User: A tryptophan sits in a surface loop of the putative glutathione-dependent formaldehyde-activating enzyme from Halomonas elongata. How does this nanobody meet it?

Target sequence: MLLEGSCHCGAVRFRVVSPHPYPFNRCYCSICRKTAGGGGYAINLSGDADTLVVHGAEHTSIYQAEIDGLTSPGERHFCSRCASALWVFDPRWPELVHPFASAIDSDLPRPPERVHLMLENKPDWVEIESREQDRCFAGYPDESIAEWHARLGLEEG

Starting nanobody: QVQLQESGGGLVQPGGSLRLSCAASGFTFSSYAMAWVRQAPEKGLEWVSSISKSGSQTSYKDSVKGRFTVSRDNAKNTLYLQMNSLKPEDAAQYYCARTPKKMAPWDYRGQGTQVTVSS

Predicted complex (target, then binder):
């Protein structure tokens, strides 16, 4: 599926192909909560890094979190003008890119279940509106984005 | 079976250079990003460098950036690490690793090659 996204001010626009387009994965970690500015979580998608096309790349900035006193190689790309969170790229996995669902302008399919992860970092005021089929994890889940799609028969083959 | 054979380690003085090689077999080498990782006796496994499947994108741990160069030859199924300006803190067992197609631990299977830097 071709995904099309942008920042709020329009200075940055991008396109990426995702074989795993379902916006199911809600990460409640402190980095996602603070950098996304939303309701206490971020939704990461998966994309093929070789297909990423960016217009207005000069208006992007990169944030790298410090974890245990060390700078993570993971890059959080955001618009330098309007602060919109756009995608995560980790050069340790150079074939992958993770656009945020919040930056996607094209239609996204409705997930049949959701995963709520990193709940150990969730502040008390954030309520989880989980459904019966949803899965919750204090830390990382037991399956990847691709494995979730495969298990539910949602892969684009 | 996936097989990875590292070579090119040895003893070098500070400031010296070494070139590591990794011969890959048992999988389609050109379809995978590859990485170099290392382990020193008092440390866990540490990421050093990654290279995309085509070789067009490379990345490095901050402490080796500018000194180390990763490359690959897909026709020869070989991964390389050129290490220049070696420091005592670079001394470790070096492993090449196949990078999974998902965010998961590196798949390293070789015995590694020892790099020793005399202080």
């Amino acid at each position: 599926m071709l995904l099309e996204g942008s920042c709020h001010c329009g200075a940055v626009r991008f396109r990426v192909v995702s074989p795993h387009p379902y916006p199911f994965n809600r990460c409640y970690c402190s980095i996602c909560r603070k950098t996304a500015g939303g309701g206490g979580y971020a939704i990461n998608l998966s994309g093929d890094a070789d297909t990423l096309v960016v217009h207005g790349a000069e208006h992007t900035s990169i944030y790298q979190a410090e974890i245990d006193g060390l700078t993570s190689p993971g890059e959080r790309h955001f618009c330098s003008r309007c602060a919109s969170a756009l995608w995560v790229f980790d050069p340790r996995w150079p074939e992958l890119v993770h656009p945020f669902a919040s930056a996607i302008d094209s239609d996204l399919p409705r997930p049949p279940e959701r995963v709520h992860l990193m709940l150990e970092n969730k502040p008390d005021w954030v309520e989880i509106e989980s459904r019966e089929q949803d899965r919750c994890f204090a830390g990382y889940p037991d399956e990847s984005i691709a494995e979730w799609h495969a298990r539910l028969g949602l892969e684009e083959g | 079976q996936v097989q990875l054979q590292e070579s090119g380690g040895g003893l070098v003085q500070p400031g010296g250079s070494l070139r590591l090689s990794c011969a890959a077999s048992g999988f389609t080498f050109s379809s995978y990003a590859m990485a170099w990782v290392r382990q020193a006796p008092e440390k866990g496994l540490e990421w050093v460098s990654s290279i995309s499947k085509s070789g067009s994108q490379t990345s490095y741990k901050d402490s080796v950036k500018g000194r180390f160069t990763v490359s690959r030859d897909n026709a020869k199924n070989t991964l390389y690490l050129q290490m220049n300006s070696l420091k005592p803190e670079d001394a470790a067992q070096y492993y090449c690793a196949r990078t999974p197609k998902k965010m998961a631990p590196w798949d390293y299977r070789g015995q590694g090659t020892q790099v020793t830097v005399s202080s």

Model: That tryptophan is target W93, numbering each chain sequentially, without an antibody scheme. The binder's CDR3 rests T99 and M103 against it and hydrogen-bonds to it through the backbones of K102 and A104. CDR1, CDR2 and framework W47 cover neighboring target residues P91, R92, P94 and E95. All structures here are computed, and every effect on binding is a judgment from a prediction model's rating of the interface, with nothing measured. Each round is compared with the reference, the best design so far.

User: What does A104→I in CDR3 do?

Model: Predicted affinity is lower. A104 bonds to target W93 through its backbone, which isoleucine could also offer, yet the variant has no reliable placement on the target. The branched side chain may be too bulky for that close approach. The start remains the reference.

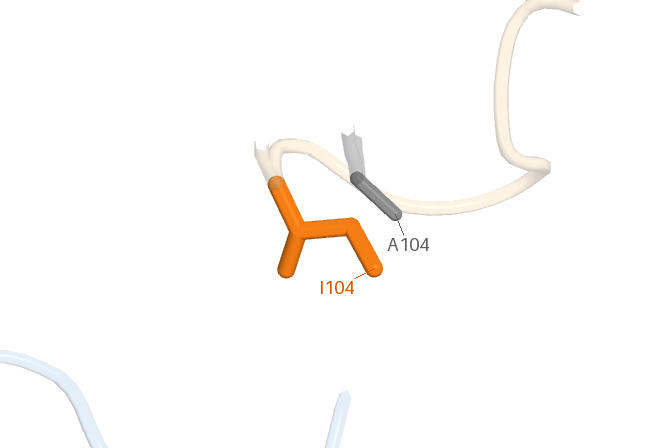
Binder swap A104→I, with the old side chain gray and the new one orange; target residues, blue in close-ups, are too distant to appear here. In every panel, a dashed line is a polar contact in that particular model; the text follows the consensus of the predictions, so the two can differ.

User: And Q57→K in CDR2?

Model: This swap is expected to enhance affinity. Glutamine only grazes target F89 and P94, whereas lysine forms a salt bridge with D50 on a target helix. Trading marginal contact for a charge pair plausibly explains the gain. K57 is carried forward.

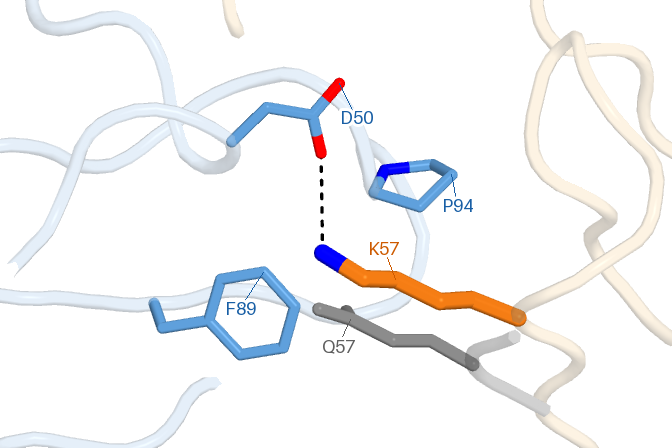
Binder swap Q57→K with target D50, F89 and P94.

User: What about S52→Y in CDR2 with M103→N in CDR3?

Model: The pair is far inferior by the score. In the reference, S52 lies against target P94, and M103 against D90, W93 and H98. The variant yields no trustworthy complex. Tyrosine may crowd the proline, or the short, polar asparagine may lose methionine's packing against the rings, but this round cannot separate them. Neither is kept.

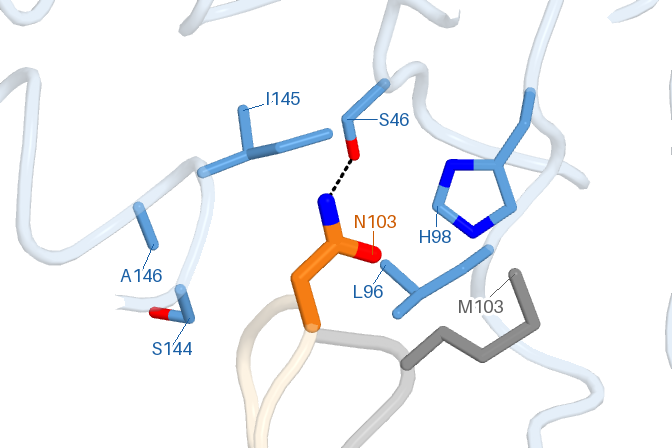
Binder swap M103→N, with the old binder laid onto the new pose, near target residues including L96, H98 and I145.

User: How do S50→I in CDR2 and T99→I in CDR3 fare?

Model: The calculation disfavors them. S50 hydrogen-bonds to the backbone of target R92; isoleucine has no hydroxyl and instead touches P73, P91 and R92. I99 keeps threonine's contact with target W93 and adds R92. The binder also shifts, bringing its L45 to target G69 and L70, while its A33 and S52 leave P94 and its W47 leaves R92. The added bulk seems to buy new contacts at the expense of existing ones, and the reference stands.

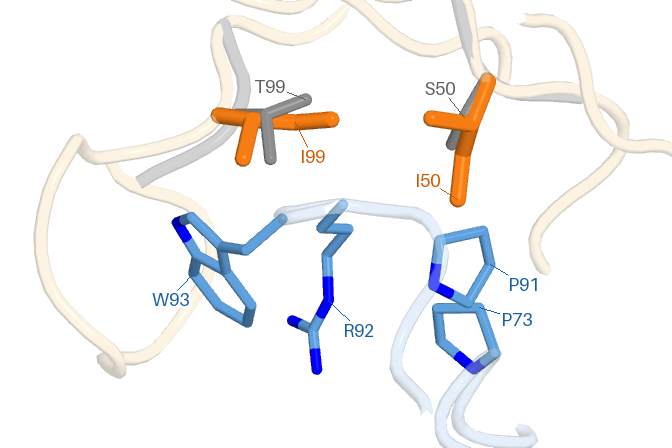
Binder swaps S50→I and T99→I, with the old binder overlaid on the new pose, beside target P73, P91, R92 and W93.

User: What happens with K53→S in CDR2?

Model: It is expected to reduce affinity. K53 lies against target E95 and bonds to it through the binder backbone. Serine keeps that hydrogen bond and adds another, but loses the packing, and binder A33 and S52 come away from target P94. The extra bond and a few new contacts elsewhere apparently do not compensate, so K53 stays.

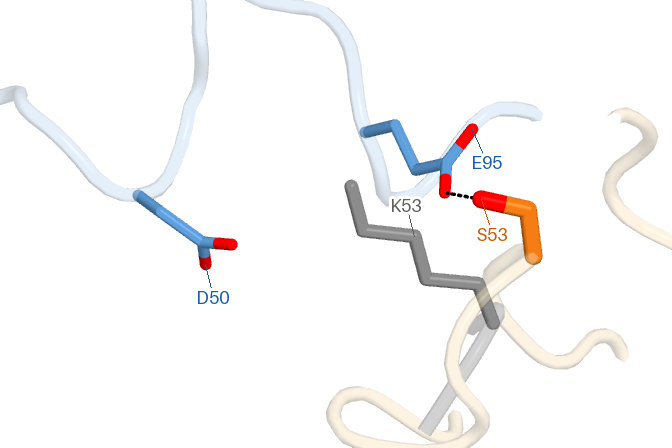
Binder swap K53→S with target D50 and E95.

User: And K53→A?

Model: Predicted affinity is much lower, and the model cannot place the binder with confidence. A methyl group offers neither lysine's reach along target E95 nor serine's hydrogen bond, which may explain the larger loss. The reference is unchanged.

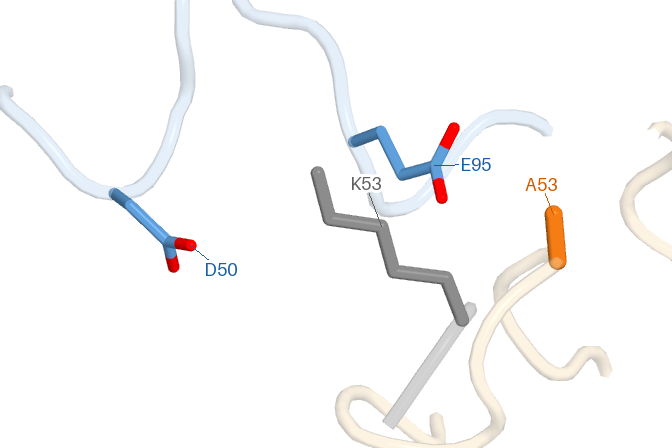
Binder swap K53→A beside target D50 and E95.

User: What about K53→N?

Model: It is strongly disfavored by the calculation and is dropped. With no dependable structure, contacts cannot explain why asparagine fares worse than serine. All three replacements remove length and positive charge, suggesting that one or both matter near acidic target E95.

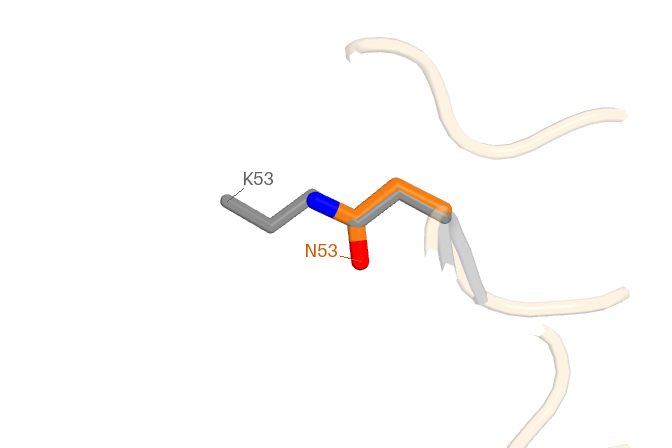
Binder swap K53→N, with the old binder laid onto the new pose and no target residue near enough to draw.

User: How about T99→V and M103→W, both in CDR3?

Model: Together they are superior by the score. Valine keeps threonine's shape and its contact with target W93, replacing a hydroxyl with a methyl. W103 retains methionine's contacts with target W93 and H98 and touches V88 instead of D90, while binder S50 gains contact with target P94. A broader nonpolar surface probably suits the target's rings, though neither swap can be credited alone. Both enter the reference.

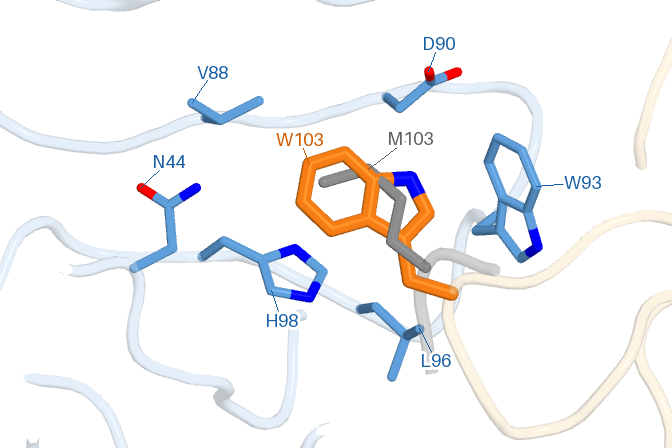
Binder swap M103→W among target residues including V88, D90, W93 and H98.

User: What comes of K102→R with W103→T in the same loop?

Model: Predicted affinity is about the same. R102 preserves the backbone bond to target W93, loses contact with S144 and makes a salt bridge with E147. T103 still touches target W93 but no longer reaches V88 or H98. A gain may offset a loss, or both may matter little. The reference keeps K102 and W103.

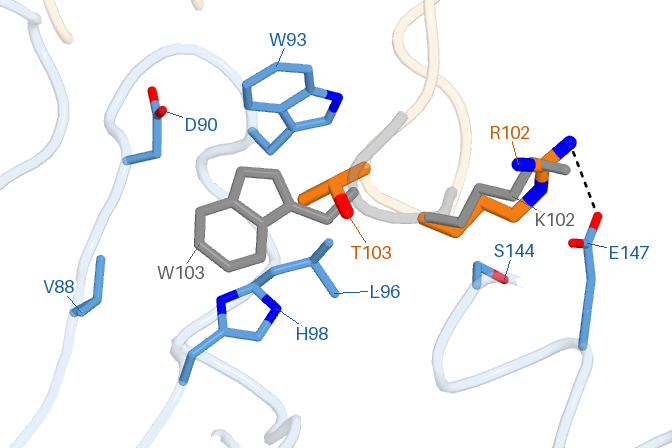
Binder swaps K102→R and W103→T with target residues including V88, W93, H98, S144 and E147.

User: And S50→F in CDR2 with W103→Y in CDR3?

Model: These are expected to reduce affinity sharply, and no convincing bound arrangement emerges. Phenylalanine cannot make serine's hydrogen bond to target R92, and tyrosine changes the ring facing V88, W93 and H98. Both rounds that enlarge binder position 50 lose ground, hinting at limited room, but each includes a second swap. The reference holds.

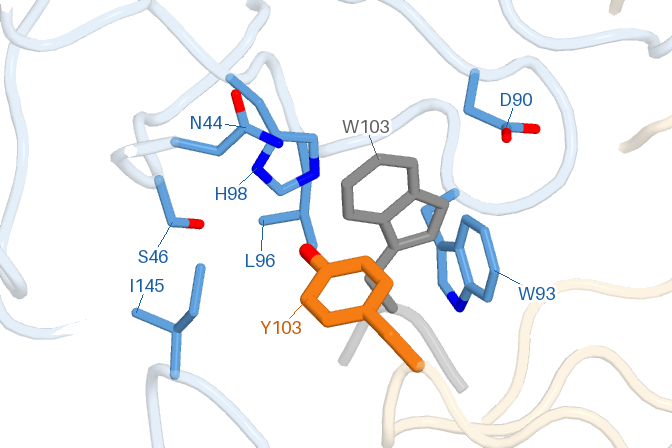
Binder swap W103→Y near target residues including D90, W93, L96 and H98.

User: What do S59→Y in CDR2 and K102→D in CDR3 do?

Model: Predicted affinity is much higher. S59 touches target P91 and bonds to its backbone; tyrosine gives up that bond but spreads across F89, P91 and P94. Aromatic rings generally fit well against proline and phenylalanine. D102 loses lysine's backbone bond to target W93, but hydrogen-bonds to S144 and touches A146, despite sitting near the like charge of E147. Binder S50 also moves its hydrogen bond from the backbone of target R92 to that of P91. The wider aromatic contact is a plausible cause, but the gain belongs to the pair, and both are carried forward.

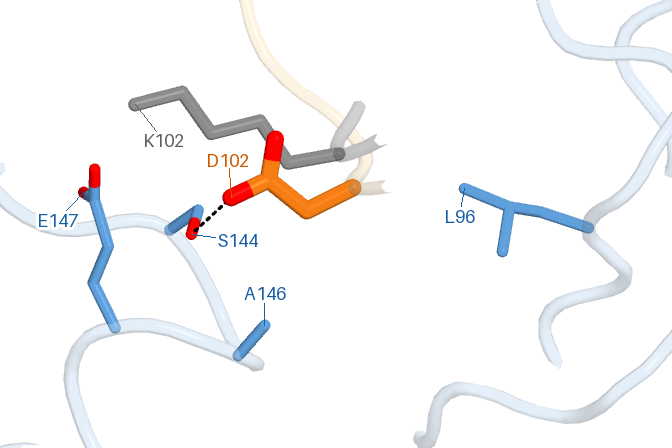
Binder swap K102→D with target L96, S144, A146 and E147.

User: How does K57→Y in CDR2 compare?

Model: It is roughly level by the score. Lysine's salt bridge with target D50 disappears, and tyrosine only brushes that residue. The contacts do not explain why this costs so little, but the bridge appears dispensable in this background. K57 remains in the reference.

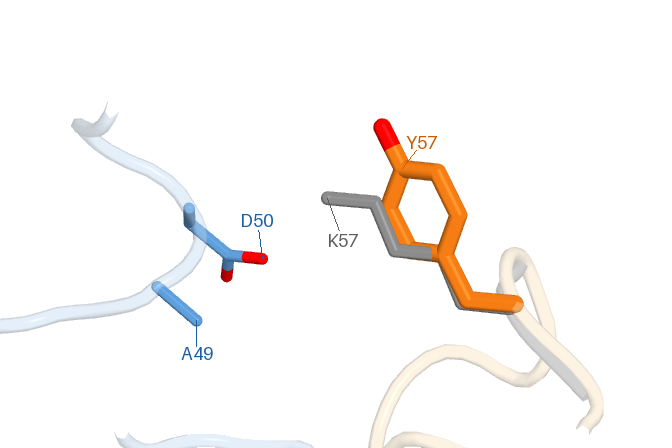
Binder swap K57→Y beside target A49 and D50.

User: What about S52→K in CDR2 with W106→Q in CDR3?

Model: The calculation has no clear preference. S52 now only skims target P94 and E95, while lysine lies against both, bonds to the P94 backbone and forms a salt bridge with D50. Binder K57 loses its own bridge, however, so that interaction merely changes hands. Q106 keeps the hydrogen bond to the backbone of target R92 but loses tryptophan's packing against R92 and W93. Gains and losses may cancel, and neither swap is kept.

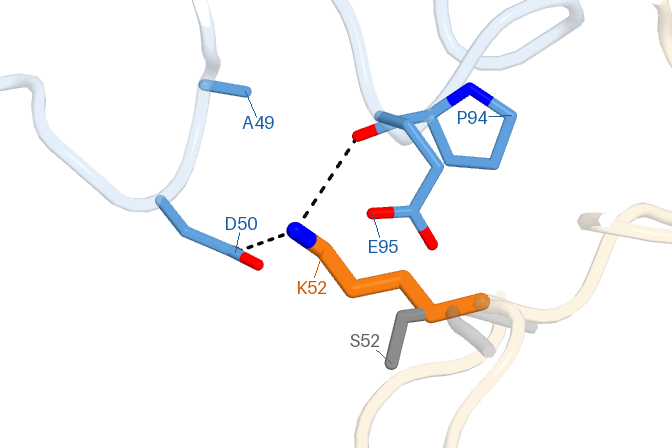
Binder swap S52→K with target A49, D50, P94 and E95.

User: And V99→W with W106→Q, both in CDR3?

Model: That variant is far inferior by the score. V99 and W106 both touch target W93 in the reference, and with both replaced the binder finds no reliable position. Since Q106 is tolerated alongside K52, crowding by W99 is the likelier cause, although it is not tested alone. The reference stays.

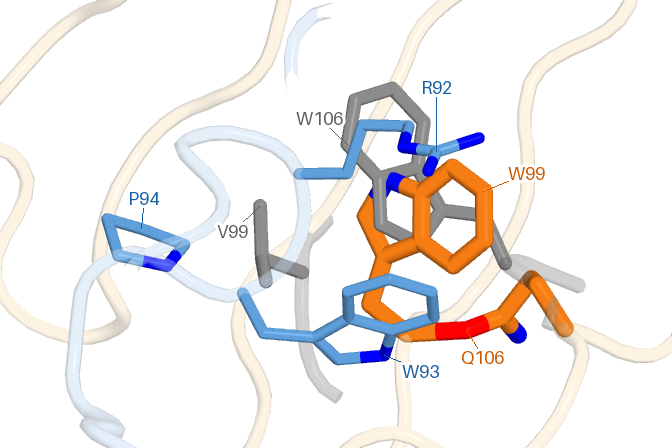
Binder swaps V99→W and W106→Q with target R92, W93 and P94.

User: Which design ranks highest overall?

Model: The one carrying Q57→K, S59→Y, T99→V, K102→D and M103→W. Its predicted affinity is far higher than the start's, and its interface is modelled with confidence.

Final sequence: QVQLQESGGGLVQPGGSLRLSCAASGFTFSSYAMAWVRQAPEKGLEWVSSISKSGSKTYYKDSVKGRFTVSRDNAKNTLYLQMNSLKPEDAAQYYCARVPKDWAPWDYRGQGTQVTVSS

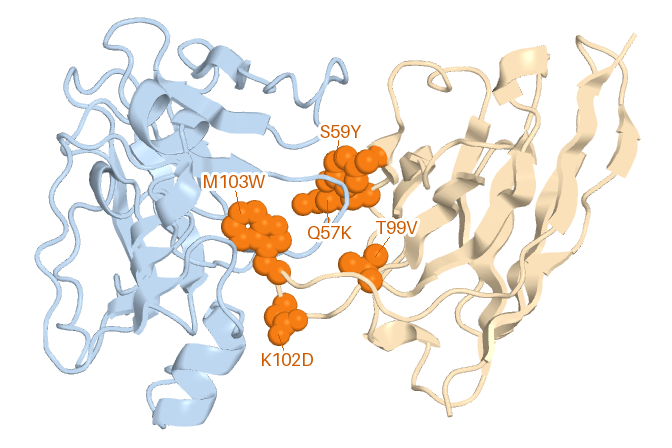
The whole final complex, with the target pale blue, the binder pale orange and side chains that differ from the start as orange spheres.

User: What does this target want from a binder?

Model: The predictions favor close coverage of the target loop from P91 to E95. Binder V99, W103 and W106 surround target W93 with one compact nonpolar side chain and two aromatics, while small A104 supplies a backbone bond. Either tryptophan can give way to a smaller polar residue in particular pairings. Aromatic Y59 covers target F89, P91 and P94, and is favored together with D102, a short hydrogen-bond partner for target S144.

On the acidic side, the calculation prefers lysine at binder position 53, against target E95, over every shorter residue tried. Lysine at 57 suits target D50, though tyrosine does about as well. The predictions argue against shortening K53 or putting isoleucine at 104 and, less certainly because those swaps come in pairs, against bulky side chains at binder positions 50 and 99.